Mutating an antibody Fv against a DUF2188 domain-containing protein

The target was a DUF2188 domain-containing protein from Luteimonas.

Target sequence: MSGSILRLLRSGGGWQLLDGETPIFWFPERAKGLEIAQLMAEARALNHGEPVTVQAQTDDGELETLATPGVA

Starting Fv, numbered sequentially along each chain: VH: QITLKESGPTLVKPTQTLTLTCTFSGFSLATNTFVASWIRQPPGKALEWLASIASDDDKDNNPSLKSRLTVTKDTSKNQVVLTMTNMDPVDTATYYCARVEYQPFQHIGMGIWGQGTLVTVSS VL: DIQMTQSPSSLSTSVGDRVTITCRASQDISNYLAWYQQKPGKAPKLLIYAADNLYSGVASRFSGSGSGTDFTFTISSLQPEDVATYFCQQEYTSVVTFGQGTKLEIK

Structure prediction before any mutation:
């Protein structure tokens, strides 16, 4: 009953996407980071039935959970 | 070849507002994805990051200074602009703009810097 | 904020010597560390990114290593043109911070 967590965190003037604790991609623009995170979540849901949580850092540094496709 | 050049006043009085521009050459801010940053360095001291702005207008300011800083871009002039209010003699520093370098999905760092402009705050 | 502490603050050594500078982060920053060179009156120049990757156009005598909190910058054989101040920089968090610098001189 564990699931995948994809986090998009502000880093270095842009945005770092993490798979769990592992950094995987960096983006200059937040919207591109969210787009890629959403695509990854969709693929995992379709291919493995895995619940996927997508979180992104807000302007005040907190994490917000975004709507995600899949079994979550 | 991509170059960045800072311009603005070299002398300001305490309490005045500083406006600096960073002009890009060889790289269009209107058509490219980018992150640009402002950094300052007081004489003989460490670099201090001030603010960053991305091509989608996303901004991030150093929280120790954020009430004083505004960063904007003017893509029609190919410029990034820093405004800093309520200048004080401790703000005397060389001010740099830099472009964040990256490869597809890979962060690198501040690889392209302007030459810097010394701003002295003195009555 | 993540504090970056460099050691030593200054260093004087001979041409051809191996130079080692360390940088310690106040918390785990994975490999989100860069090294810069700054010559007097000039802007910083990026040398190393992601702790151990040589930036384009940078001489192979420069290298970096480490992850987590402890990082090392090395010049394998010091050249006269390497007289400069060297800075580490973290970008793990939204607030970018730099080390206080290490001034390198030739004796």
């Amino acid at each position: 009953m564990s699931g995948s967590i994809l986090r998009l965190l502000r880093s270095g003037g842009g945005w770092q996407l993490l798979d769990g604790e592992t950094p995987i991609f960096w983006f200059p623009e937040r919207a591109k980071g969210l787009e890629i995170a959403q695509l990854m979540a969709e693929a995992r849901a379709l291919n493995h039935g895995e619940p996927v949580t997508v979180q992104a850092q807000t302007d005040d540094g907190e994490l917000e959970t975004l709507a995600t496709p899949g079994v979550a | 070849q991509i170059t960045l050049k800072e311009s603005g006043p070299t002398l300001v009085k305490p309490t005045q507002t500083l406006t600096l521009t960073c002009t890009f050459s060889g790289f269009s801010l209107a058509t490219n994805t980018f992150v640009a940053s402002w950094i300052r360095q007081p004489p003989g001291k460490a670099l201090e990051w001030l603010a960053s702005i991305a091509s989608d207008d996303d901004k991030d300011n150093n929280p120790s200074l954020k009430s004083r800083l505004t960063v904007t871009k003017d893509t029609s002039k190919n410029q990034v602009v820093l405004t800093m209010t309520n200048m004080d003699p401790v703000d005397t520093a060389t001010y740099y703009c830099a472009r964040v370098e990256y490869q597809p999905f890979q962060h690198i760092g501040m690889g392209i810097w302007g030459q810097g402009t010394l701003v002295t705050v003195s009555s | 904020d993540i504090q970056m502490t460099q050691s030593p603050s200054s260093l004087s050594t001979s041409v051809g010597d191996r130079v080692t500078i360390t940088c310690r982060a106040s918390q785990d920053i994975s490999n989100y560390l860069a090294w810069y060179q700054q010559k007097p009156g000039k802007a910083p120049k990026l040398l190393i990114y992601a702790a151990d990757n040589l930036y384009s156009g940078v001489a192979s005598r420069f290298s970096g290593s480490g992850s987590g909190t402890d990082f090392t910058f090395t010049i394998s054989s010091l050249q006269p043109e390497d007289v400069a101040t060297y800075f580490c920089q973290q970008e793990y968090t939204s607030v970018v911070t730099f080390g206080q610098g290490t001034k390198l001189e030739i004796k």

Every structure and binding outcome described here was predicted from a computed model of the interface, and none was measured.

The first step mutated VH Ser55 to Val, in CDR-H2. The variant was predicted to bind far more strongly than the starting Fv and became the working design. Serine had hydrogen-bonded to target Glu29, whereas valine rested against it. Next door, VH Asp56 lost a backbone hydrogen bond to that glutamate but also escaped its negative charge. VH Phe105 gained contact with target Ile36, VL Ser30 met target Pro23, and VL Tyr92 formed a backbone hydrogen bond with target Gln16. The benefit probably came from this broader resettling.

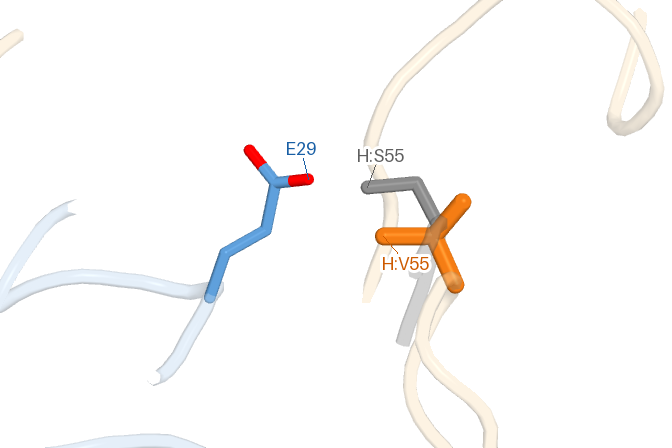
VH Ser55 to Val beside target Glu29, with the old side chain in gray, the new one in orange and the target in blue. Throughout, dashed lines are the polar contacts of just the one model drawn; a bond that most other predictions lack is treated as absent in the text.

The second step changed VL Glu91 to Asp, in CDR-L3. Relative to the working design, this greatly weakened the predicted association. Glutamate had lain against target Gly12 and made backbone hydrogen bonds with target Ser11 and Gly12. The variant could not be placed reliably on the target, but since the charge was unchanged, side-chain length may have mattered for the loop's shape.

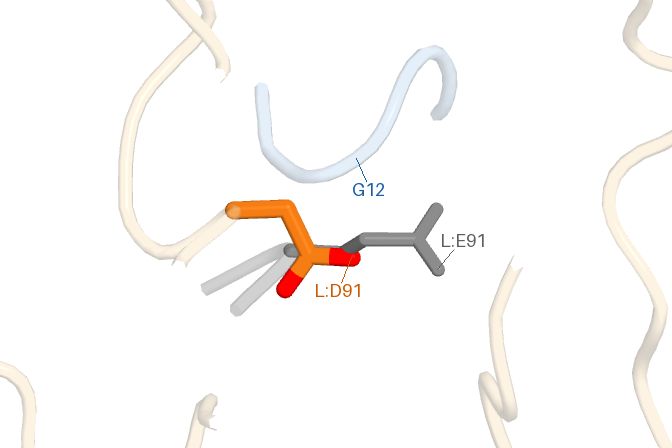
VL Glu91 to Asp, shown with target Gly12.

Once VH Asp60 was mutated to Tyr, in CDR-H2, the modelled interaction was undermined. Aspartate had formed a salt bridge with target Arg10, while tyrosine leaned on target Arg10 and Asp59. A neutral ring was apparently a poor exchange for a complementary charge.

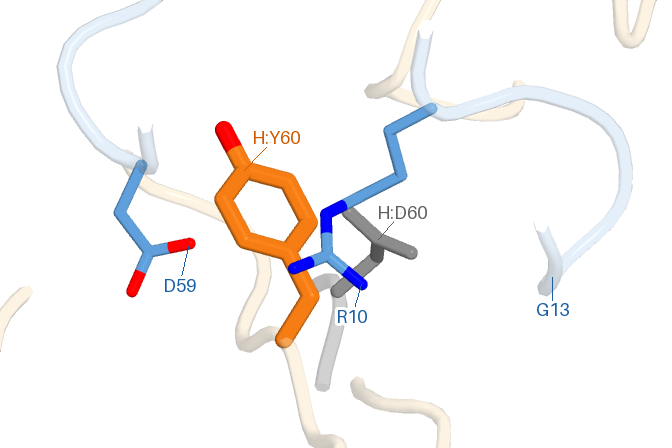
VH Asp60 to Tyr, with target Arg10, Gly13 and Asp59.

The fourth step took VH Phe105 to Arg, in CDR-H3. This variant was expected to bind far more weakly than the working design. Phenylalanine had nestled among target Phe25, Phe27 and Ile36, its backbone hydrogen-bonded to that of target Trp26. No dependable binding arrangement emerged with arginine, whose flexible, charged side chain probably suited this hydrophobic patch poorly.

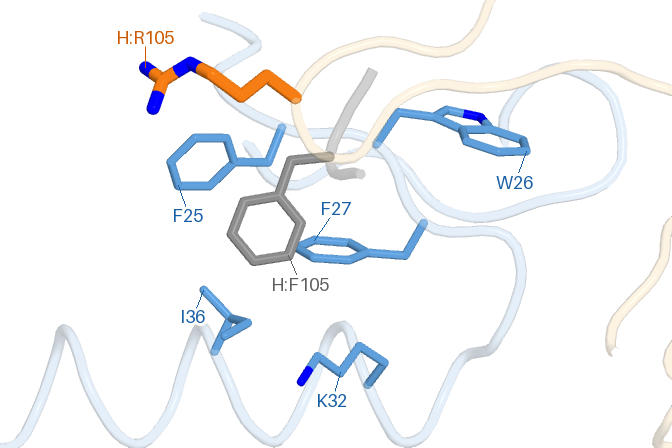
VH Phe105 to Arg, laid onto the earlier design's pose, with target Phe25, Trp26, Phe27, Lys32 and Ile36.

Mutating VH Val35 to Leu, in CDR-H1, sharply weakened the computed association relative to the working design. Valine had fitted against target Gly13 and Pro28, and the leucine variant gave no trustworthy model of the complex. Both side chains are hydrophobic, so the likeliest explanation was too little room for the longer one.

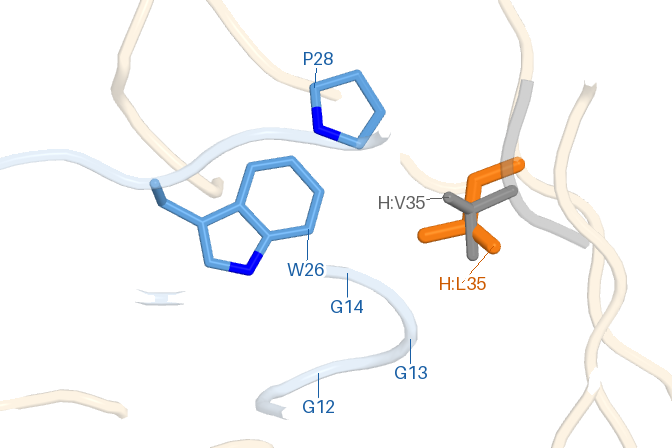
VH Val35 to Leu, with target Gly12, Gly13, Gly14, Trp26 and Pro28.

When VH Tyr102 was changed to Trp, in CDR-H3, the predicted interaction became weaker. Either ring lay against target Trp26 and Pro28. Elsewhere, however, gains from the first step disappeared, including the contacts of VH Phe105 with target Ile36 and VL Ser30 with target Pro23. The bulkier ring may have shifted how the Fv sat.

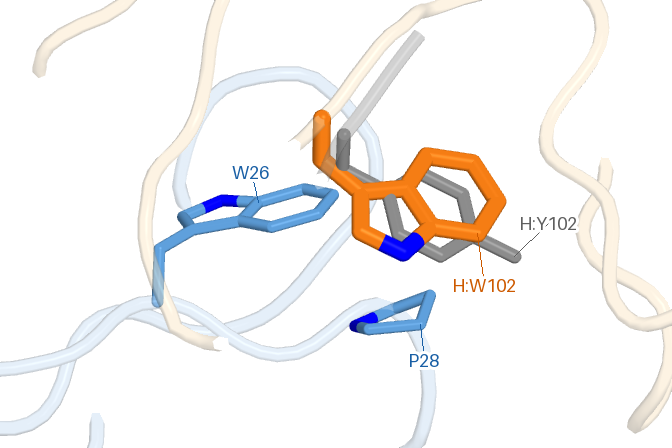
VH Tyr102 to Trp beside target Trp26 and Pro28.

The seventh step mutated VL Tyr32 to Phe, in CDR-L1, and the variant was predicted to bind less strongly than the working design. Tyrosine had touched target Pro23, and phenylalanine touched both Pro23 and Gln16 of the target, so the local contacts did not explain the decline. Removing the hydroxyl may have acted indirectly, since VL Tyr92 lost its backbone hydrogen bond to target Ser11 and VH Phe105 parted from target Ile36.

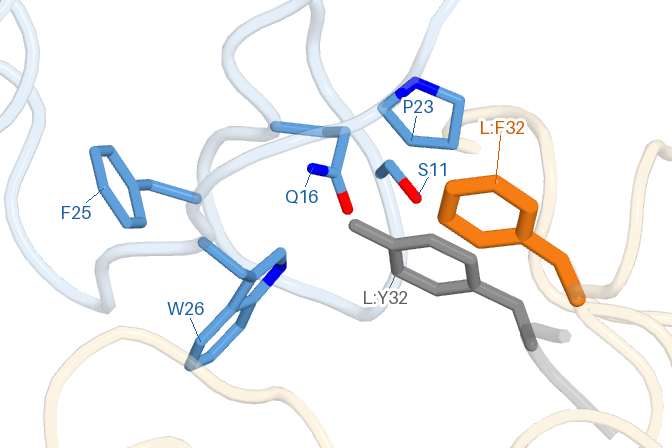
VL Tyr32 to Phe, with target Ser11, Gln16, Pro23, Phe25 and Trp26.

Next came VH Ser52 to Gly, in CDR-H2, which weakened the modelled association compared with the working design. Serine had only grazed target Gly13, and glycine made no lasting contact with the target. So small a direct loss explained little, although the extra backbone freedom of glycine may have loosened the loop.

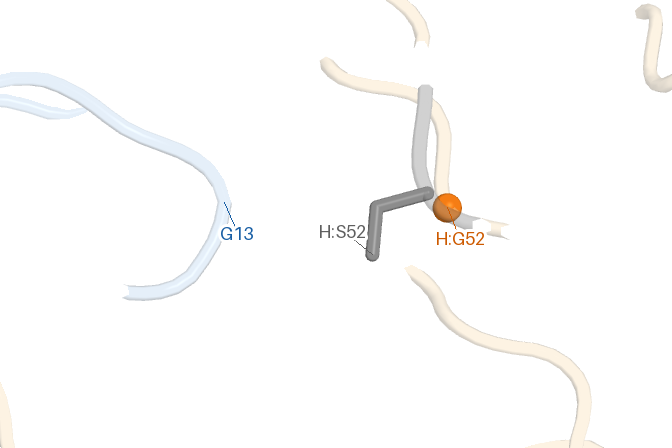
VH Ser52 to Gly, shown with target Gly13.

With VL Tyr92 mutated to Leu, in CDR-L3, the predicted interaction suffered. Tyrosine had made backbone hydrogen bonds with target Ser11 and Gln16 and had rested on target Gln16 and Pro23. Leucine kept the links to target Ser11 and Pro23 but gave up Gln16, and neighbouring VL Glu91 lost its backbone bond to target Gly12. The ring seemed to help hold this loop against the target.

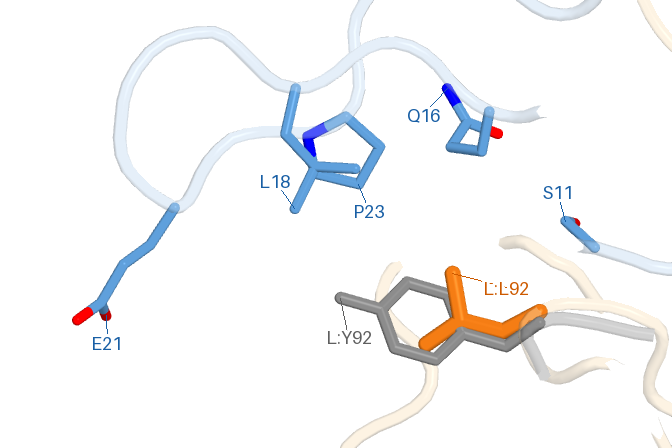
VL Tyr92 to Leu, with target Ser11, Gln16, Leu18, Glu21 and Pro23.

The tenth step changed VL Ser94 to Asp, also in CDR-L3. The variant was expected to show much weaker binding than the working design. Both residues sat against target Arg10, and no salt bridge appeared despite the new negative charge. The contacts left this large loss unexplained, though a carboxylate is costly to strip of water if it gains no well-placed partner.

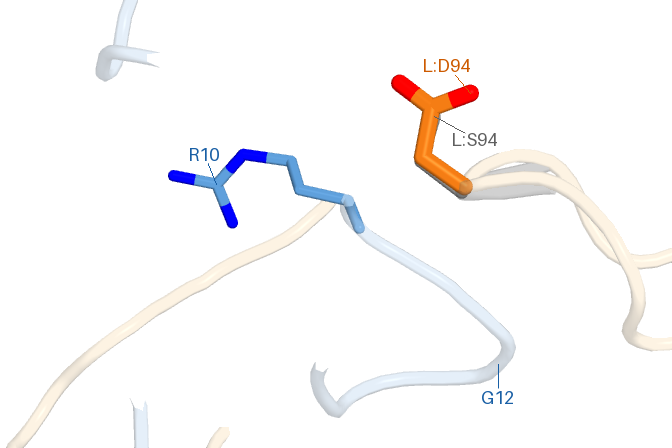
VL Ser94 to Asp, with target Arg10 and Gly12.

The following step changed VH His107 to Leu, in CDR-H3. Relative to the working design, it strengthened the predicted association. Histidine and leucine both lay against target Trp26, but the nonpolar leucine was plausibly a better companion for the indole ring. VL Tyr32 also gained a hydrogen bond to target Gln16. The mutation was kept, so the working design now carried VH Val55 and VH Leu107.

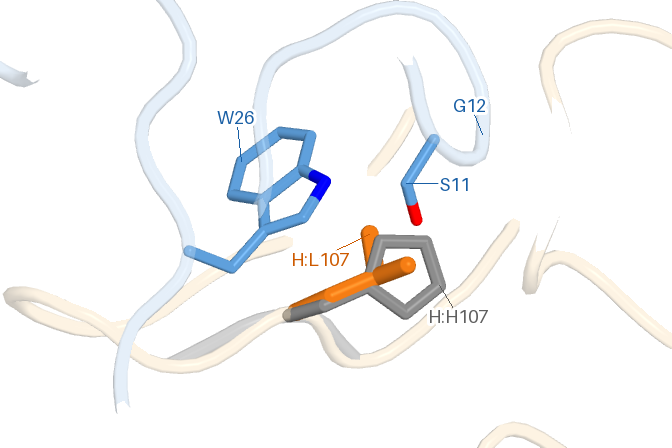
VH His107 to Leu, with target Ser11, Gly12 and Trp26.

Once VL Tyr32 was mutated to Arg, the computed interaction was severely undermined. In the updated working design, tyrosine had hydrogen-bonded to target Gln16 and pressed against target Gln16 and Pro23. Arginine merely brushed the glutamine. Together with the phenylalanine result, this suggested that the site favored a flat ring, preferably with its hydroxyl.

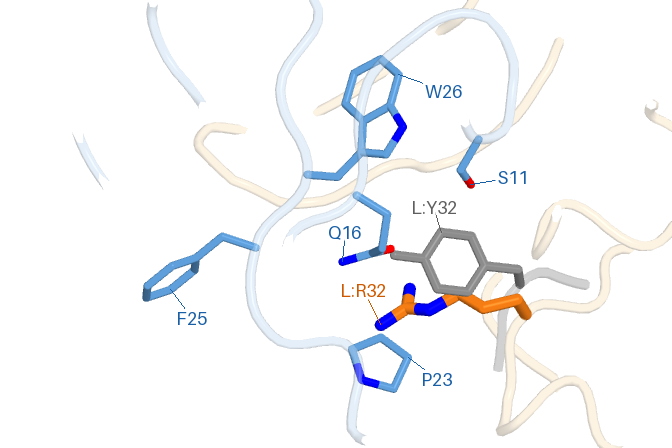
VL Tyr32 to Arg, with target Ser11, Gln16, Pro23, Phe25 and Trp26.

The thirteenth step took VL Thr93 to Asn, in CDR-L3, giving a variant predicted to bind more weakly than the working design. The main-chain hydrogen bond with target Gly12 survived, but adjacent VL Tyr92 no longer rested on target Gln16. The branched threonine may have helped to position its neighbour.

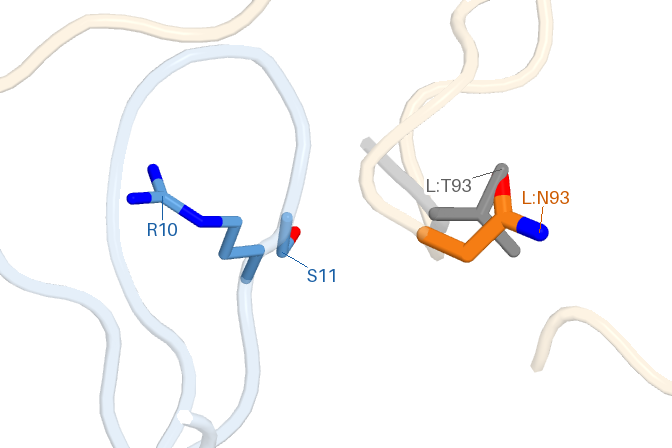
VL Thr93 to Asn, with target Arg10 and Ser11.

Mutating VH Val55 to Ser, the starting residue, weakened the modelled association relative to the working design. Serine replaced valine's nonpolar contact with a hydrogen bond to target Glu29, and VH Asp56 again approached that like charge, losing its hydrogen bond to the backbone of target Arg30. VH Phe105 also lost target Ile36. This reversal supported the inference that valine helped by changing how the surrounding interface settled.

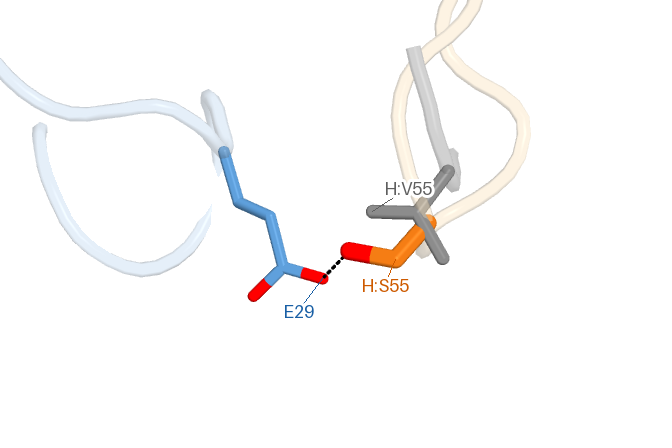
VH Val55 to Ser beside target Glu29.

After VL Tyr92 was changed to Ile, the predicted interaction was greatly diminished. The backbone hydrogen bonds with target Ser11 and Gln16 vanished, along with the close fit against that glutamine, and isoleucine only skimmed target Arg10 and Ser11. Evidently even bonds made through the backbone could depend on the side chain.

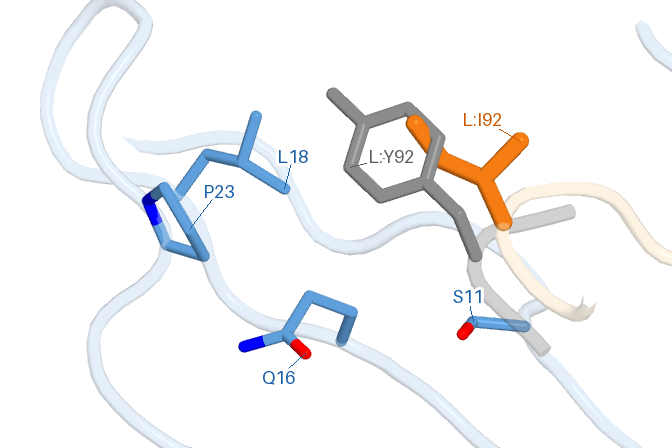
VL Tyr92 to Ile, with target Ser11, Gln16, Leu18 and Pro23.

The sixteenth step mutated VL Tyr92 to Gln. This variant was expected to bind far less strongly than the working design. Like isoleucine, glutamine lost the hydrogen bonds and made only glancing contact with target Arg10 and Ser11. Since polar and aliphatic replacements had both fallen short, the shape of the aromatic ring probably mattered more than hydrophobicity alone.

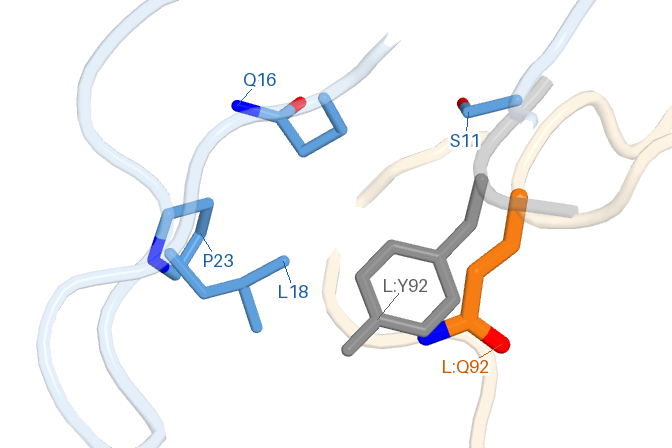
VL Tyr92 to Gln, with target Ser11, Gln16, Leu18 and Pro23.

The seventeenth step changed VH Tyr102 to Arg. Compared with the working design, this greatly weakened the computed association. Tyrosine had covered target Trp26 and Pro28, whereas the arginine variant could not be positioned with any certainty. Taken with the milder loss for tryptophan, this suggested a nonpolar surface best matched by a ring of about tyrosine's size.

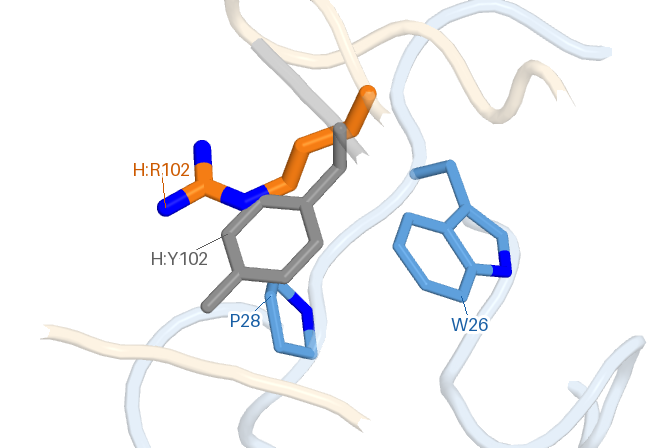
VH Tyr102 to Arg, shown with target Trp26 and Pro28.

The best design overall carried VH Ser55 to Val and VH His107 to Leu, with VL unchanged. It was predicted to bind far better than the starting Fv, although confidence in its modelled interface was only moderate.

Final Fv: VH: QITLKESGPTLVKPTQTLTLTCTFSGFSLATNTFVASWIRQPPGKALEWLASIAVDDDKDNNPSLKSRLTVTKDTSKNQVVLTMTNMDPVDTATYYCARVEYQPFQLIGMGIWGQGTLVTVSS VL: DIQMTQSPSSLSTSVGDRVTITCRASQDISNYLAWYQQKPGKAPKLLIYAADNLYSGVASRFSGSGSGTDFTFTISSLQPEDVATYFCQQEYTSVVTFGQGTKLEIK

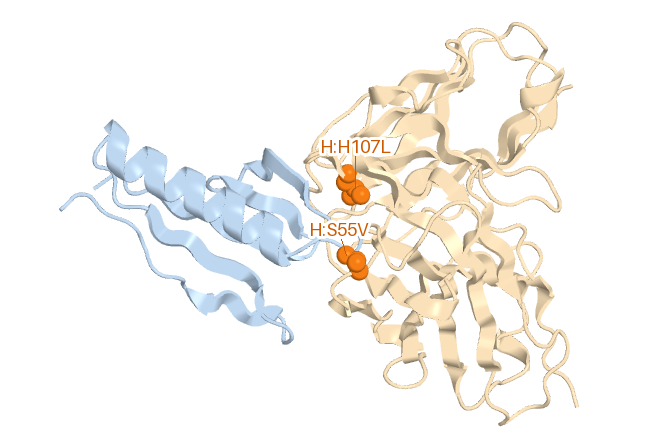
The whole final complex, with the target in pale blue, the Fv in pale orange and the changed side chains, VH Val55 and VH Leu107, as orange spheres.

Against this target, the predictions favored an aromatic and hydrophobic CDR-H3, with VH Tyr102, Phe105 and Leu107 covering target Phe25 through Pro28 and reaching target Ile36. They preferred a compact valine at VH position 35, valine over serine at VH position 55 beside target Glu29, and serine over glycine at VH position 52. Target Arg10 was met by salt bridges from VH Asp58 and Asp60, of which only the latter was tested. In VL, the predictions favored Tyr32 and Tyr92 near target Gln16, with Glu91, Thr93 and Ser94 retained along target Arg10 through Gly12, where much of the hydrogen bonding ran through the backbone.

The changes to avoid, by the same predictions, were arginine in place of an interface ring, extra bulk at VH positions 35 and 102, loss of the charge at VH position 60, and a new acid at VL position 94. CDR-L3 called for particular caution, because every substitution tried there, even the conservative VL Glu91 to Asp, lowered the predicted binding.